# Antibody Fv variants against a Desulfurivibrio PilZ protein

Target, type IV pilus assembly PilZ from Desulfurivibrio (residues written without a prefix): MNQEQVTRHSFRLPVSGLDEVTVKINGREREIFNLSNHGIGVRFRPPEAFDPEGPPLAVELKLGDVDLRLTGKVVHISREGNDYLCGIDLVDLDETSRQHLLAHVARLRAQLFKSDE

Starting Fv (heavy chain H: and light chain L:, each numbered sequentially): VH: EVQLQESGPSLVKPSQTLSLTCSVTGDSVSSNAWSWIRKFPGNKLEYMGYILQNGDTGYHPSLKSRISITRDTSKNQYYLQLNSVTTEDTATYYCARDDLDYWGQGTSVTVSS VL: DIVLTQSPATLSVTPGDSVSLSCRASQSISRALHWYQQKSHESPRLLIKYATKSVSGIPSRFSGSGSGTDFTLSINSVETEDFGMYFCQQSYSDNYTFGGGTKLEIK

Modelled complex:
């Protein structure tokens, strides 16, 4: 259910086990599970949870050899089992960062259609 | 190059508070997350907790009632405070960047009467 | 806590041997498993990230494999500077844990 909410409004690509994409939230590495032109999906495991009413998040997004320092805002939280799945919009993207993100999303899309699993 | 250095007492009496300082160079304390780890006699490593870029902290459940991690961004330092120590807190204490890729040299702390 | 069980506790080898060190997690941790070396009087040194990813400055004779619950650190042709303790560490949960270690010693 909650994955559908994210993908319906903004197309998001699954990111699982890829060495090319990592994320830190406030300096701590987290599991990223999807990526779009404007946002990321991040998994947290208990006992941690983000506060959607809290201040903006410092986001460091590594896309292959490119390191982007961005700002994020939690836009929804859902549960999957004992995990929290957080949708985070990337705000204040400058043009260079946006182009890197777009290029990487396009590359992931192409990889998905070439790979049979 | 990122470098970390622990400082503080090598001997603390039971029931007192252990206070350690980590001095960081080559990176900003306010731009990353930072950790404390300890190694007990017998080579057992324990991750004690962290302080995030925004100042939020997370602690090992067994230590939560008596541990505090704080920082001073103007000095580029962060700190460990462990209250009510016992002889079981005798260990080598390390500070590290939370990636656990850069570690201090470690400081040996003995808790003894 | 996620328990990491390392085996064997001690591994005695001759320089030039190739060896494998095991780390088993009490639950699936995907690829969130990292390997460290600690020599006497030194701090831990990161060898391998995310089960298989090499780290800059680490000799290529170190490699990692595995996913889920079973992980292996391989050292191809052990050198004399490789003797010491080896630890695995998981970052799957917020409460990071370490394995009990494997001592690699000269036979």
């Amino acid at each position: 259910m909650n994955q559908e909410q994210v993908t319906r409004h903004s197309f998001r690509l699954p990111v699982s086990g890829l060495d090319e994409v990592t994320v830190k939230i406030n300096g701590r590495e987290r599991e990223i599970f999807n990526l779009s032109n404007h946002g990321i999906g991040v998994r947290f495991r208990p006992p941690e949870a983000f506060d959607p009413e809290g201040p903006p998040l410092a986001v460091e997004l590594k896309l292959g050899d490119v390191d982007l320092r961005l700002t994020g805002k939690v836009v929804h939280i859902s549960r999957e089992g004992n995990d929290y799945l957080c949708g985070i919009d990337l705000v204040d993207l400058d043009e260079t960062s946006r182009q890197h993100l777009l290029a990487h999303v396009a590359r992931l899309r192409a990889q998905l259609f070439k790979s049979d699993e | 190059e990122v470098q970390l250095q622990e400082s503080g007492p090598s001997l603390v009496k039971p029931s007192q508070t252990l206070s350690l300082t980590c001095s960081v160079t080559g990176d900003s304390v306010s731009s990353n997350a930072w950790s404390w780890i300890r190694k007990f006699p017998g080579n057992k490593l324990e991750y004690m907790g962290y302080i995030l870029q925004n100042g939020d902290t997370g602690y090992h459940p067994s230590l939560k009632s008596r541990i505090s991690i704080t920082r001073d961004t103007s000095k580029n330092q962060y700190y460990l405070q462990l209250n009510s120590v016992t002889t079981e807190d005798t260990a080598t204490y390390y500070c590290a960047r939370d990636d656990l890729d850069y570690w201090g040299q470690g400081t040996s702390v003995t808790v003894s009467s | 806590d996620i328990v990491l069980t390392q085996s064997p506790a001690t591994l005695s080898v001759t320089p030039g041997d190739s060896v494998s060190l095991s780390c088993r997690a009490s639950q699936s941790i995907s690829r969130a498993l990292h390997w460290y070396q600690q020599k006497s009087h030194e701090s831990p040194r990161l060898l391998i990230k995310y089960a298989t990813k090499s780290v800059s400055g680490i000799p290529s004779r170190f490699s990692g494999s595995g996913s889920g619950t079973d992980f292996t650190l391989s050292i191809n042709s052990v050198e004399t500077e490789d003797f010491g303790m080896y630890f695995c560490q998981q970052s799957y949960s917020d409460n990071y844990t370490f394995g009990g270690g494997t001592k690699l010693e000269i036979k």

Every structure and effect reported here came from computational prediction, not from measurement.

## 1. H:D99S and L:Y92S

In the starting design, H:D99 in CDR-H3 formed a salt bridge with K24, and L:Y92 in CDR-L3 lay against R45 and hydrogen-bonded to it. Predicted affinity improved with the two serines, and the variant became the incumbent.

L:S92 kept the hydrogen bond without the ring, while H:S99 only grazed K24 and E29. Removing an acid near E29 may have outweighed the lost salt bridge, although neither substitution was tested alone.

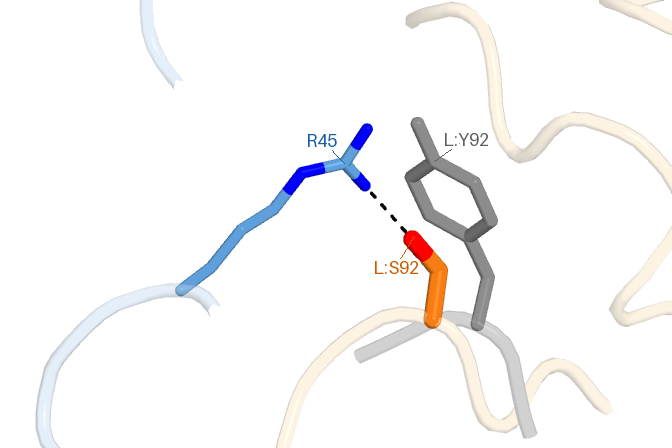
L:Y92S beside target R45, with the old side chain gray, the new one orange and the target blue. The close-ups each come from a single predicted structure, whose polar contacts are dashed; the discussion ignores those that don't recur across predictions.

## 2. H:N32L and L:K53N

H:N32 in CDR-H1 lightly touched K24 and G27, and L:K53 in CDR-L2 rested against D19. With both substitutions adopted, the target was expected to be held far more weakly, so the incumbent stayed.

No reliable binding pose emerged. Losing a positive charge beside acidic D19 was one possible cause, and placing leucine beside charged K24 was another.

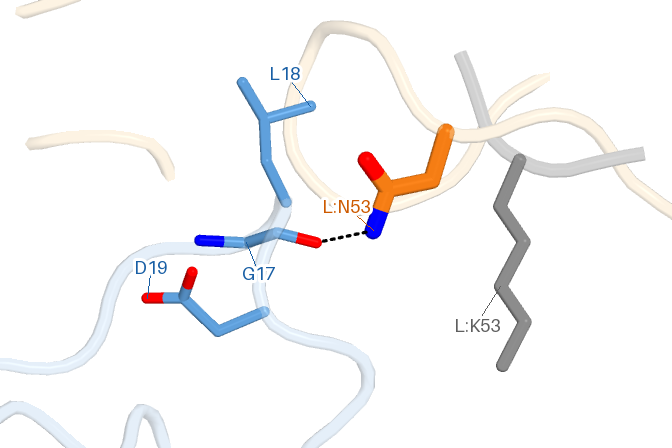
L:K53N with target G17, L18 and D19.

## 3. H:R97W and L:S30K

H:R97 in CDR-H3 sat near the like charge of K24, and L:S30 in CDR-L1 hydrogen-bonded to E31. The pair seemed to diminish modelled affinity sharply and was dropped.

H:W97 hardly reached K24, and L:K30 lay against R43 instead of bonding to E31. Trading a hydrogen bond for two neighbouring positive charges probably hurt, and the bulky tryptophan may have added to the cost.

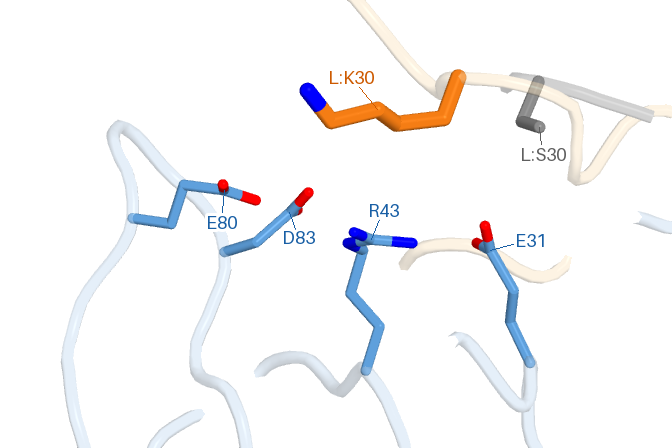
L:S30K among target E31, R43, E80 and D83.

## 4. H:Y50K and L:Y96A

H:Y50 in CDR-H2 and L:Y96 in CDR-L3 both pressed against R28, and L:Y96 also hydrogen-bonded to it. The variant was logged as likely to bind far more loosely than the incumbent.

Its position on the target was uncertain. Aromatic rings suit the flat guanidinium group of arginine, so removing two while introducing a positive charge plausibly dismantled the site for R28.

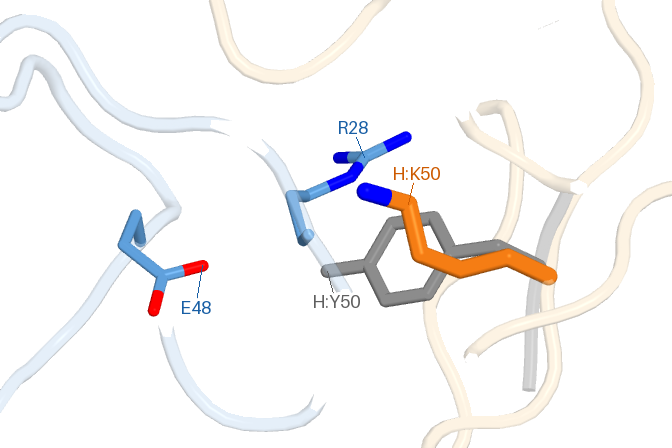
H:Y50K laid onto the earlier design's pose, with target R28 and E48.

## 5. L:I29V and L:A32S

Neither L:I29 nor L:A32, both in CDR-L1, had a consistent contact with the target. The variant was a stronger predicted binder than the incumbent and replaced it.

L:S32 gained a hydrogen bond to E31, and L:V29 brushed the same residue. Keeping both side chains compact may have let the loop settle against E31, but their contributions could not be separated.

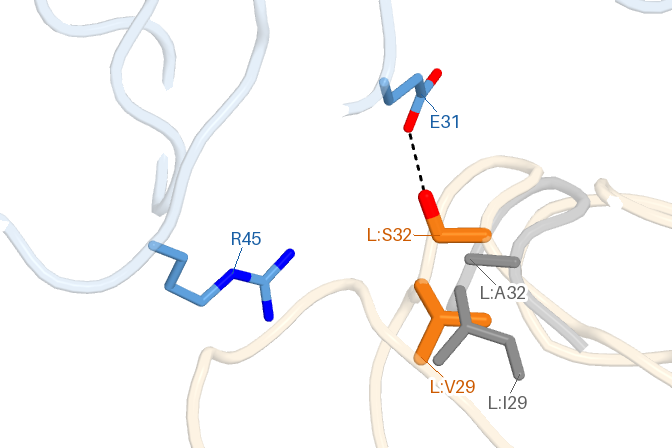
L:A32S and L:I29V with target E31 and R45.

## 6. H:D98T and L:S32N

H:D98 in CDR-H3 formed a salt bridge with R28, and L:S32 hydrogen-bonded to E31. Predicted affinity declined steeply from that of the incumbent, which was retained.

The complex could not be modelled with confidence. Threonine offered no charge to pair with R28, and asparagine may have been too large for the space beside E31.

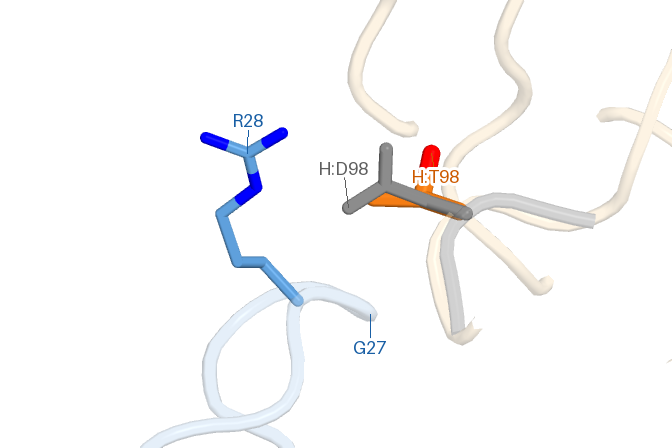
H:D98T laid onto the earlier design's pose, with target G27 and R28.

## 7. H:Q53V and H:S99D

H:Q53 in CDR-H2 lay against N26 and shared a backbone-to-backbone hydrogen bond with it, while H:S99 skimmed K24 and E29. Had these substitutions been kept, the predicted hold on the target would have been much weaker.

H:V53 preserved both N26 contacts. H:D99 regained its salt bridge to K24 but sat close to E29. Together with variant 1, this suggested that repulsion outweighed the bridge, though a cost from valine was not excluded.

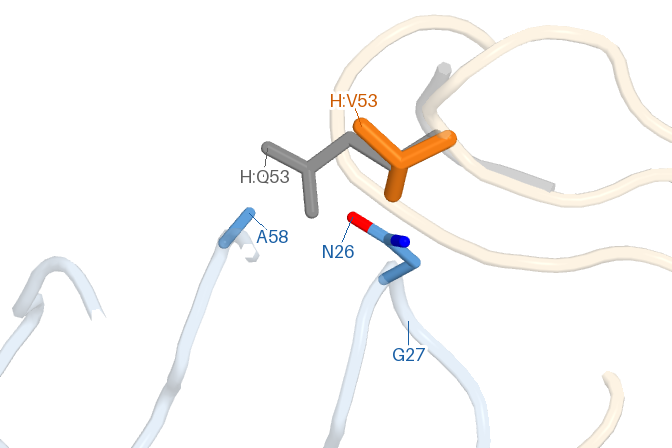
H:Q53V with target N26, G27 and A58.

## 8. H:N32L and H:D98S

In the incumbent, H:N32 hydrogen-bonded to K24 and H:D98 paired with the charge of R28. The substitutions appeared to cut computed affinity severely and were discarded.

There was no dependable pose to inspect. Leucine's side chain could not supply the hydrogen bond, nor serine the salt bridge, so either loss might have been responsible.

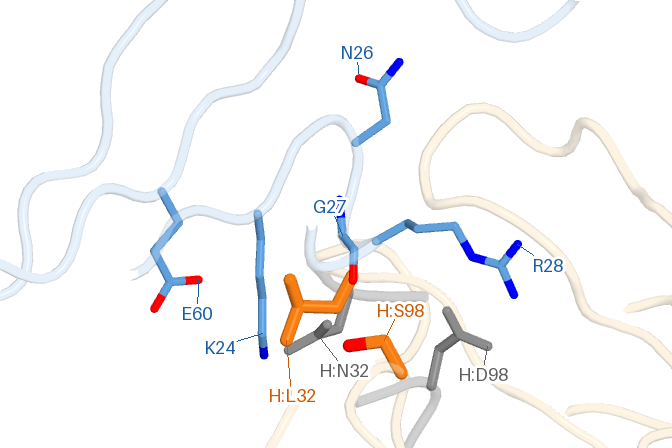
H:N32L and H:D98S laid onto the earlier design's pose, with target K24, N26, G27, R28 and E60.

## 9. H:R97L and L:S32L

H:R97 lay near K24, and the hydroxyl of L:S32 bonded to E31. The prediction was for a looser binder than the incumbent, which remained in place.

H:L97 made no lasting contact, and L:L32 scarcely met E31. L:Y50 gained contact with T22, but the hydrogen bonds from L:S28 to R45 and from L:S30 to E31 disappeared. Leucine may have displaced CDR-L1, outweighing any relief of repulsion near K24.

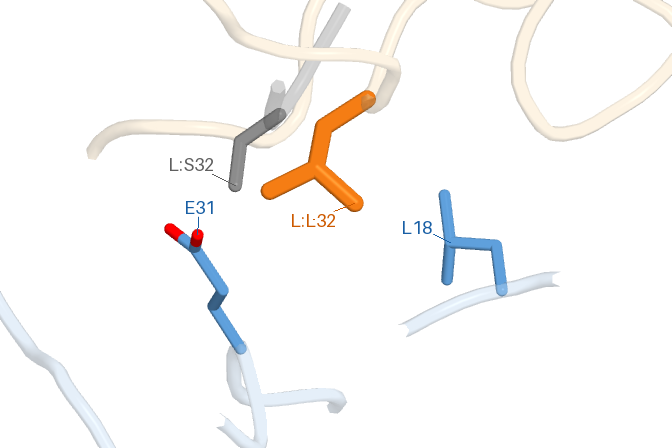
L:S32L with target L18 and E31.

## 10. L:S93I and L:Y96F

Within CDR-L3, L:S93 made glancing contact with R45, and L:Y96 held R28 through packing and a hydrogen bond. Relative to the incumbent, this was a far weaker binder in the model, and it was not kept.

The Fv took a different pose, with L:F96 against R79 and G81 and no stable contact for L:I93. The tyrosine hydroxyl may have helped fix the Fv on R28, although the isoleucine could also have disturbed the loop.

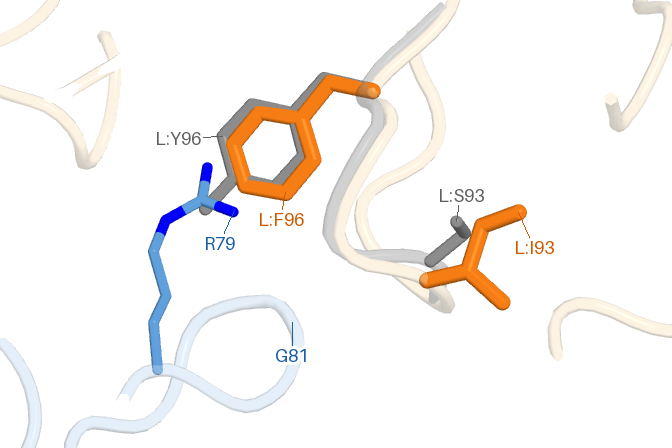
L:Y96F and L:S93I with target R79 and G81, the old binder laid onto the new pose.

## 11. H:L52F and L:Y96R

H:L52 in CDR-H2 nestled against N26 and R28, and L:Y96 also engaged R28. Computed affinity fell far below the incumbent's, and both substitutions were dropped.

No trustworthy arrangement was found. Arginine at L:96 would probably have repelled R28, and phenylalanine may have crowded the same site.

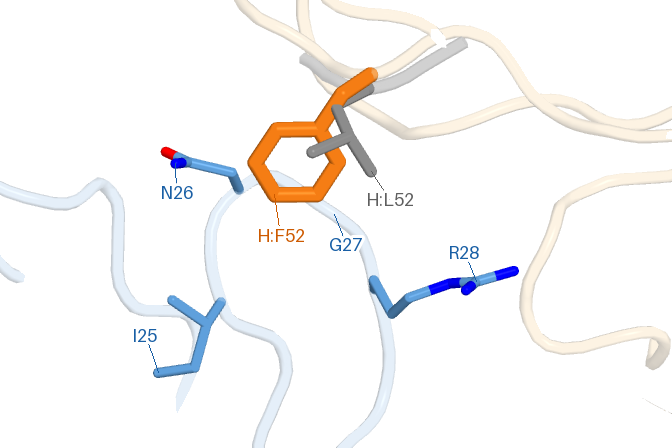
H:L52F laid onto the earlier design's pose, with target I25, N26, G27 and R28.

## 12. H:Y50T, L:R31S, L:K49N and L:D94N

H:Y50 leaned on R28, and framework residue L:K49 formed a salt bridge with E29. L:R31 in CDR-L1 touched G17, paired with E31 and bonded to the I32 backbone. L:D94 in CDR-L3 made salt bridges with R28 and R30, backbone hydrogen bonds with R28 and R45, and contact with P46. Adopting all four was predicted to weaken the hold greatly, so none was kept.

The pose was unresolved. Stripping out three charged partners and an aromatic ring probably removed too much, but no single substitution could be blamed.

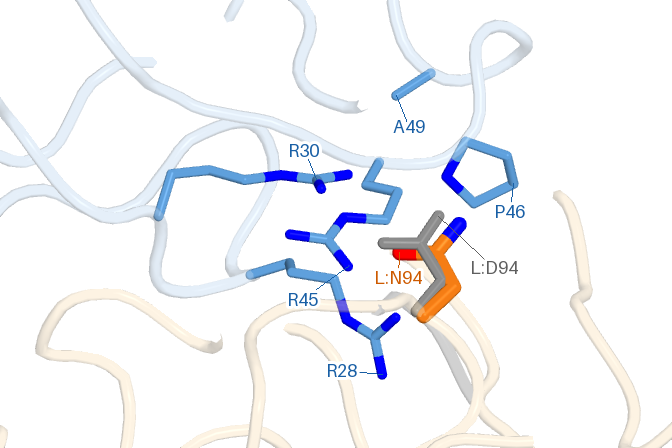
L:D94N laid onto the earlier design's pose, with target R28, R30, R45, P46 and A49.

## 13. H:S99Q and L:S28A

H:S99 lightly contacted K24 and E29, and L:S28 in CDR-L1 hydrogen-bonded to R45 through its backbone. The pair seemed to reduce predicted affinity drastically and was set aside.

The pose shifted, bringing H:Q99 against P46. L:A28 had no persistent contact, and L:K49 lost its salt bridge with E29. Glutamine may not have fitted the original site, while alanine could have affected a backbone bond only indirectly.

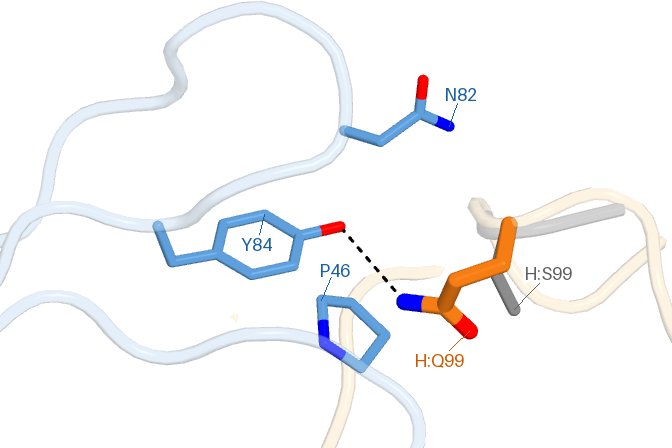
H:S99Q with target P46, N82 and Y84, the old binder laid onto the new pose.

## 14. H:A33S, H:R97W, H:D98W and L:D94T

H:A33 in CDR-H1 sat against G27, and H:R97 was near K24. H:D98 and L:D94 both formed salt bridges with R28, the latter also engaging R30, R45 and P46. The variant was logged as a far looser predicted binder, leaving the incumbent unchanged.

It could not be placed reliably. Losing both acids around R28 was a plausible cause, as was the bulk of two adjacent tryptophans.

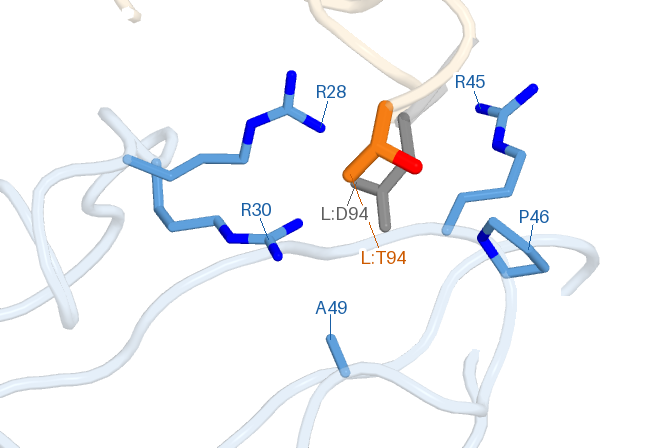
L:D94T laid onto the earlier design's pose, with target R28, R30, R45, P46 and A49.

## 15. H:S99Y and L:S93W

Both serines made only marginal contacts, H:S99 with K24 and E29 and L:S93 with R45. The variant was modelled as a much weaker binder than the incumbent and was rejected.

No convincing pose was available to explain this. The large rings may simply have lacked room, since a light contact need not imply an empty cavity.

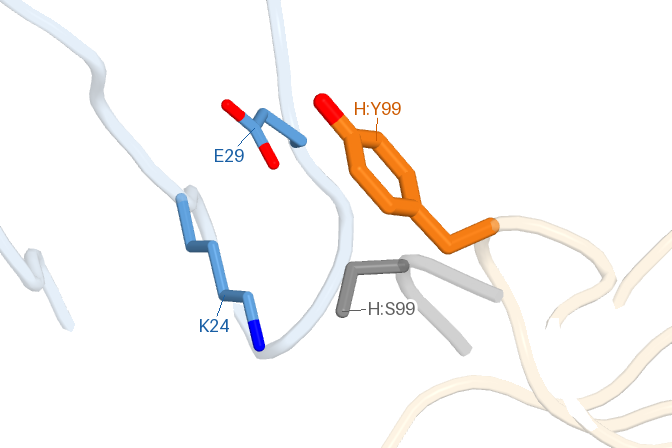
H:S99Y with target K24 and E29.

## 16. H:D56N, L:V29M, L:S32G and L:K53R

H:D56 in CDR-H2 had no regular contact, L:V29 grazed E31, and L:S32 hydrogen-bonded to E31. L:K53 rested on D19 and bonded to the backbones of D19 and V21. Predicted affinity improved, and all four substitutions entered the incumbent.

L:R53 kept the lysine's contacts and added a hydrogen bond to T22. H:N56 still made no consistent contact, L:M29 brushed R45, and L:G32 only skimmed E31. Elsewhere, L:S30 gained contact with R43 and L:S92 lost its bond to R45. Arginine's additional hydrogen-bond donors may have helped, but its effect was not isolated.

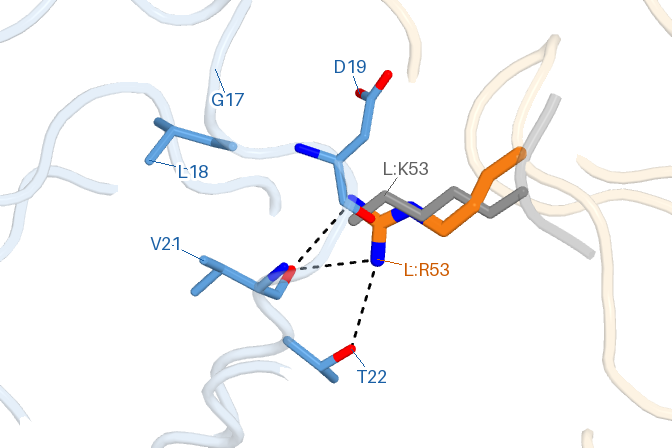
L:K53R with target G17, L18, D19, V21 and T22.

## 17. H:S99P and L:G32E

H:S99 now lay against E29, and L:G32 sat at the edge of E31. With these substitutions, the target was expected to be held far less tightly, so the incumbent stood.

The prediction gave no firm pose. Glutamate probably brought unwanted bulk and negative charge next to E31, and proline may have distorted CDR-H3.

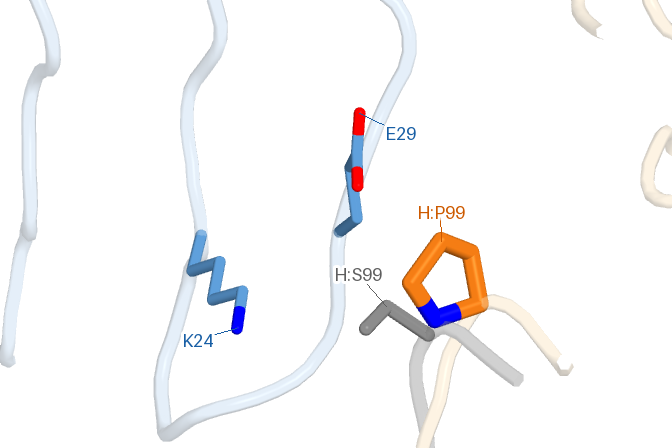
H:S99P with target K24 and E29.

## 18. H:Y50D and L:R31Y

H:Y50 flanked R28. L:R31 touched V15, formed a salt bridge with D19 and bonded to E31 through its backbone. The pair appeared to diminish computed affinity greatly and was not carried forward.

H:D50 made a new salt bridge with R28, while L:Y31 kept the backbone bond but exchanged V15 and D19 for S16 and G17. The bonds from L:R53 to T22 and from the L:D94 backbone to R28 vanished. A third acid at R28 apparently could not offset these losses and the missing ring.

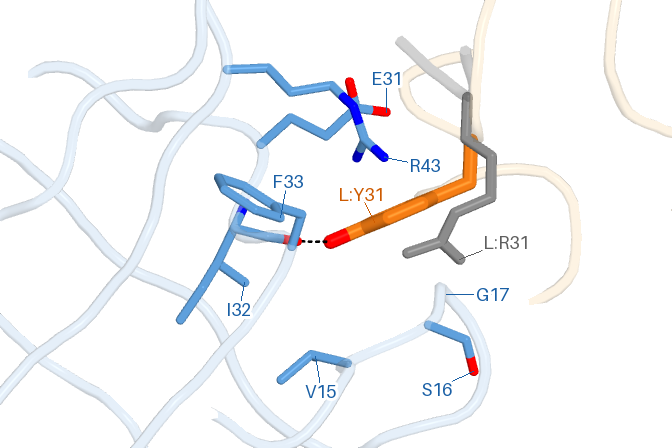
L:R31Y with target V15, S16, G17, E31, I32, F33 and R43.

## Final design and interface preferences

Variant 16 was the best overall and was predicted to bind far more strongly than the starting Fv. It carried H:D56N, H:D99S, L:I29M, L:A32G, L:K53R and L:Y92S.

Final sequence: VH: EVQLQESGPSLVKPSQTLSLTCSVTGDSVSSNAWSWIRKFPGNKLEYMGYILQNGNTGYHPSLKSRISITRDTSKNQYYLQLNSVTTEDTATYYCARDSLDYWGQGTSVTVSS VL: DIVLTQSPATLSVTPGDSVSLSCRASQSMSRGLHWYQQKSHESPRLLIKYATRSVSGIPSRFSGSGSGTDFTLSINSVETEDFGMYFCQQSSSDNYTFGGGTKLEIK

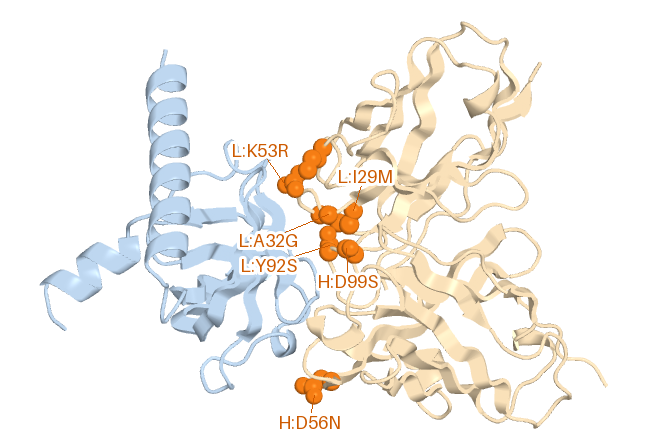
The final complex, with the target pale blue, the binder pale orange and side chains that differ from the start as orange spheres.

The predictions favored enclosing target R28 with two acids, H:D98 and L:D94, and three tyrosines, H:Y47, H:Y50 and L:Y96. Nearby, H:A33, H:L52 and H:Q53 covered N26 and G27. The target's acidic residues were best met by basic and hydroxyl side chains: L:R31 and L:R53 at D19, L:K49 and L:Y50 at E29, and L:S30 at E31.

Small residues were favored at H:99 (serine) and L:32 (glycine or serine). The predictions argued against bulk or negative charge at those two positions, against removing the acids or rings around R28, and against adding positive charge beside R28 or R43. Because every variant combined substitutions, these preferences for individual positions remained inferences.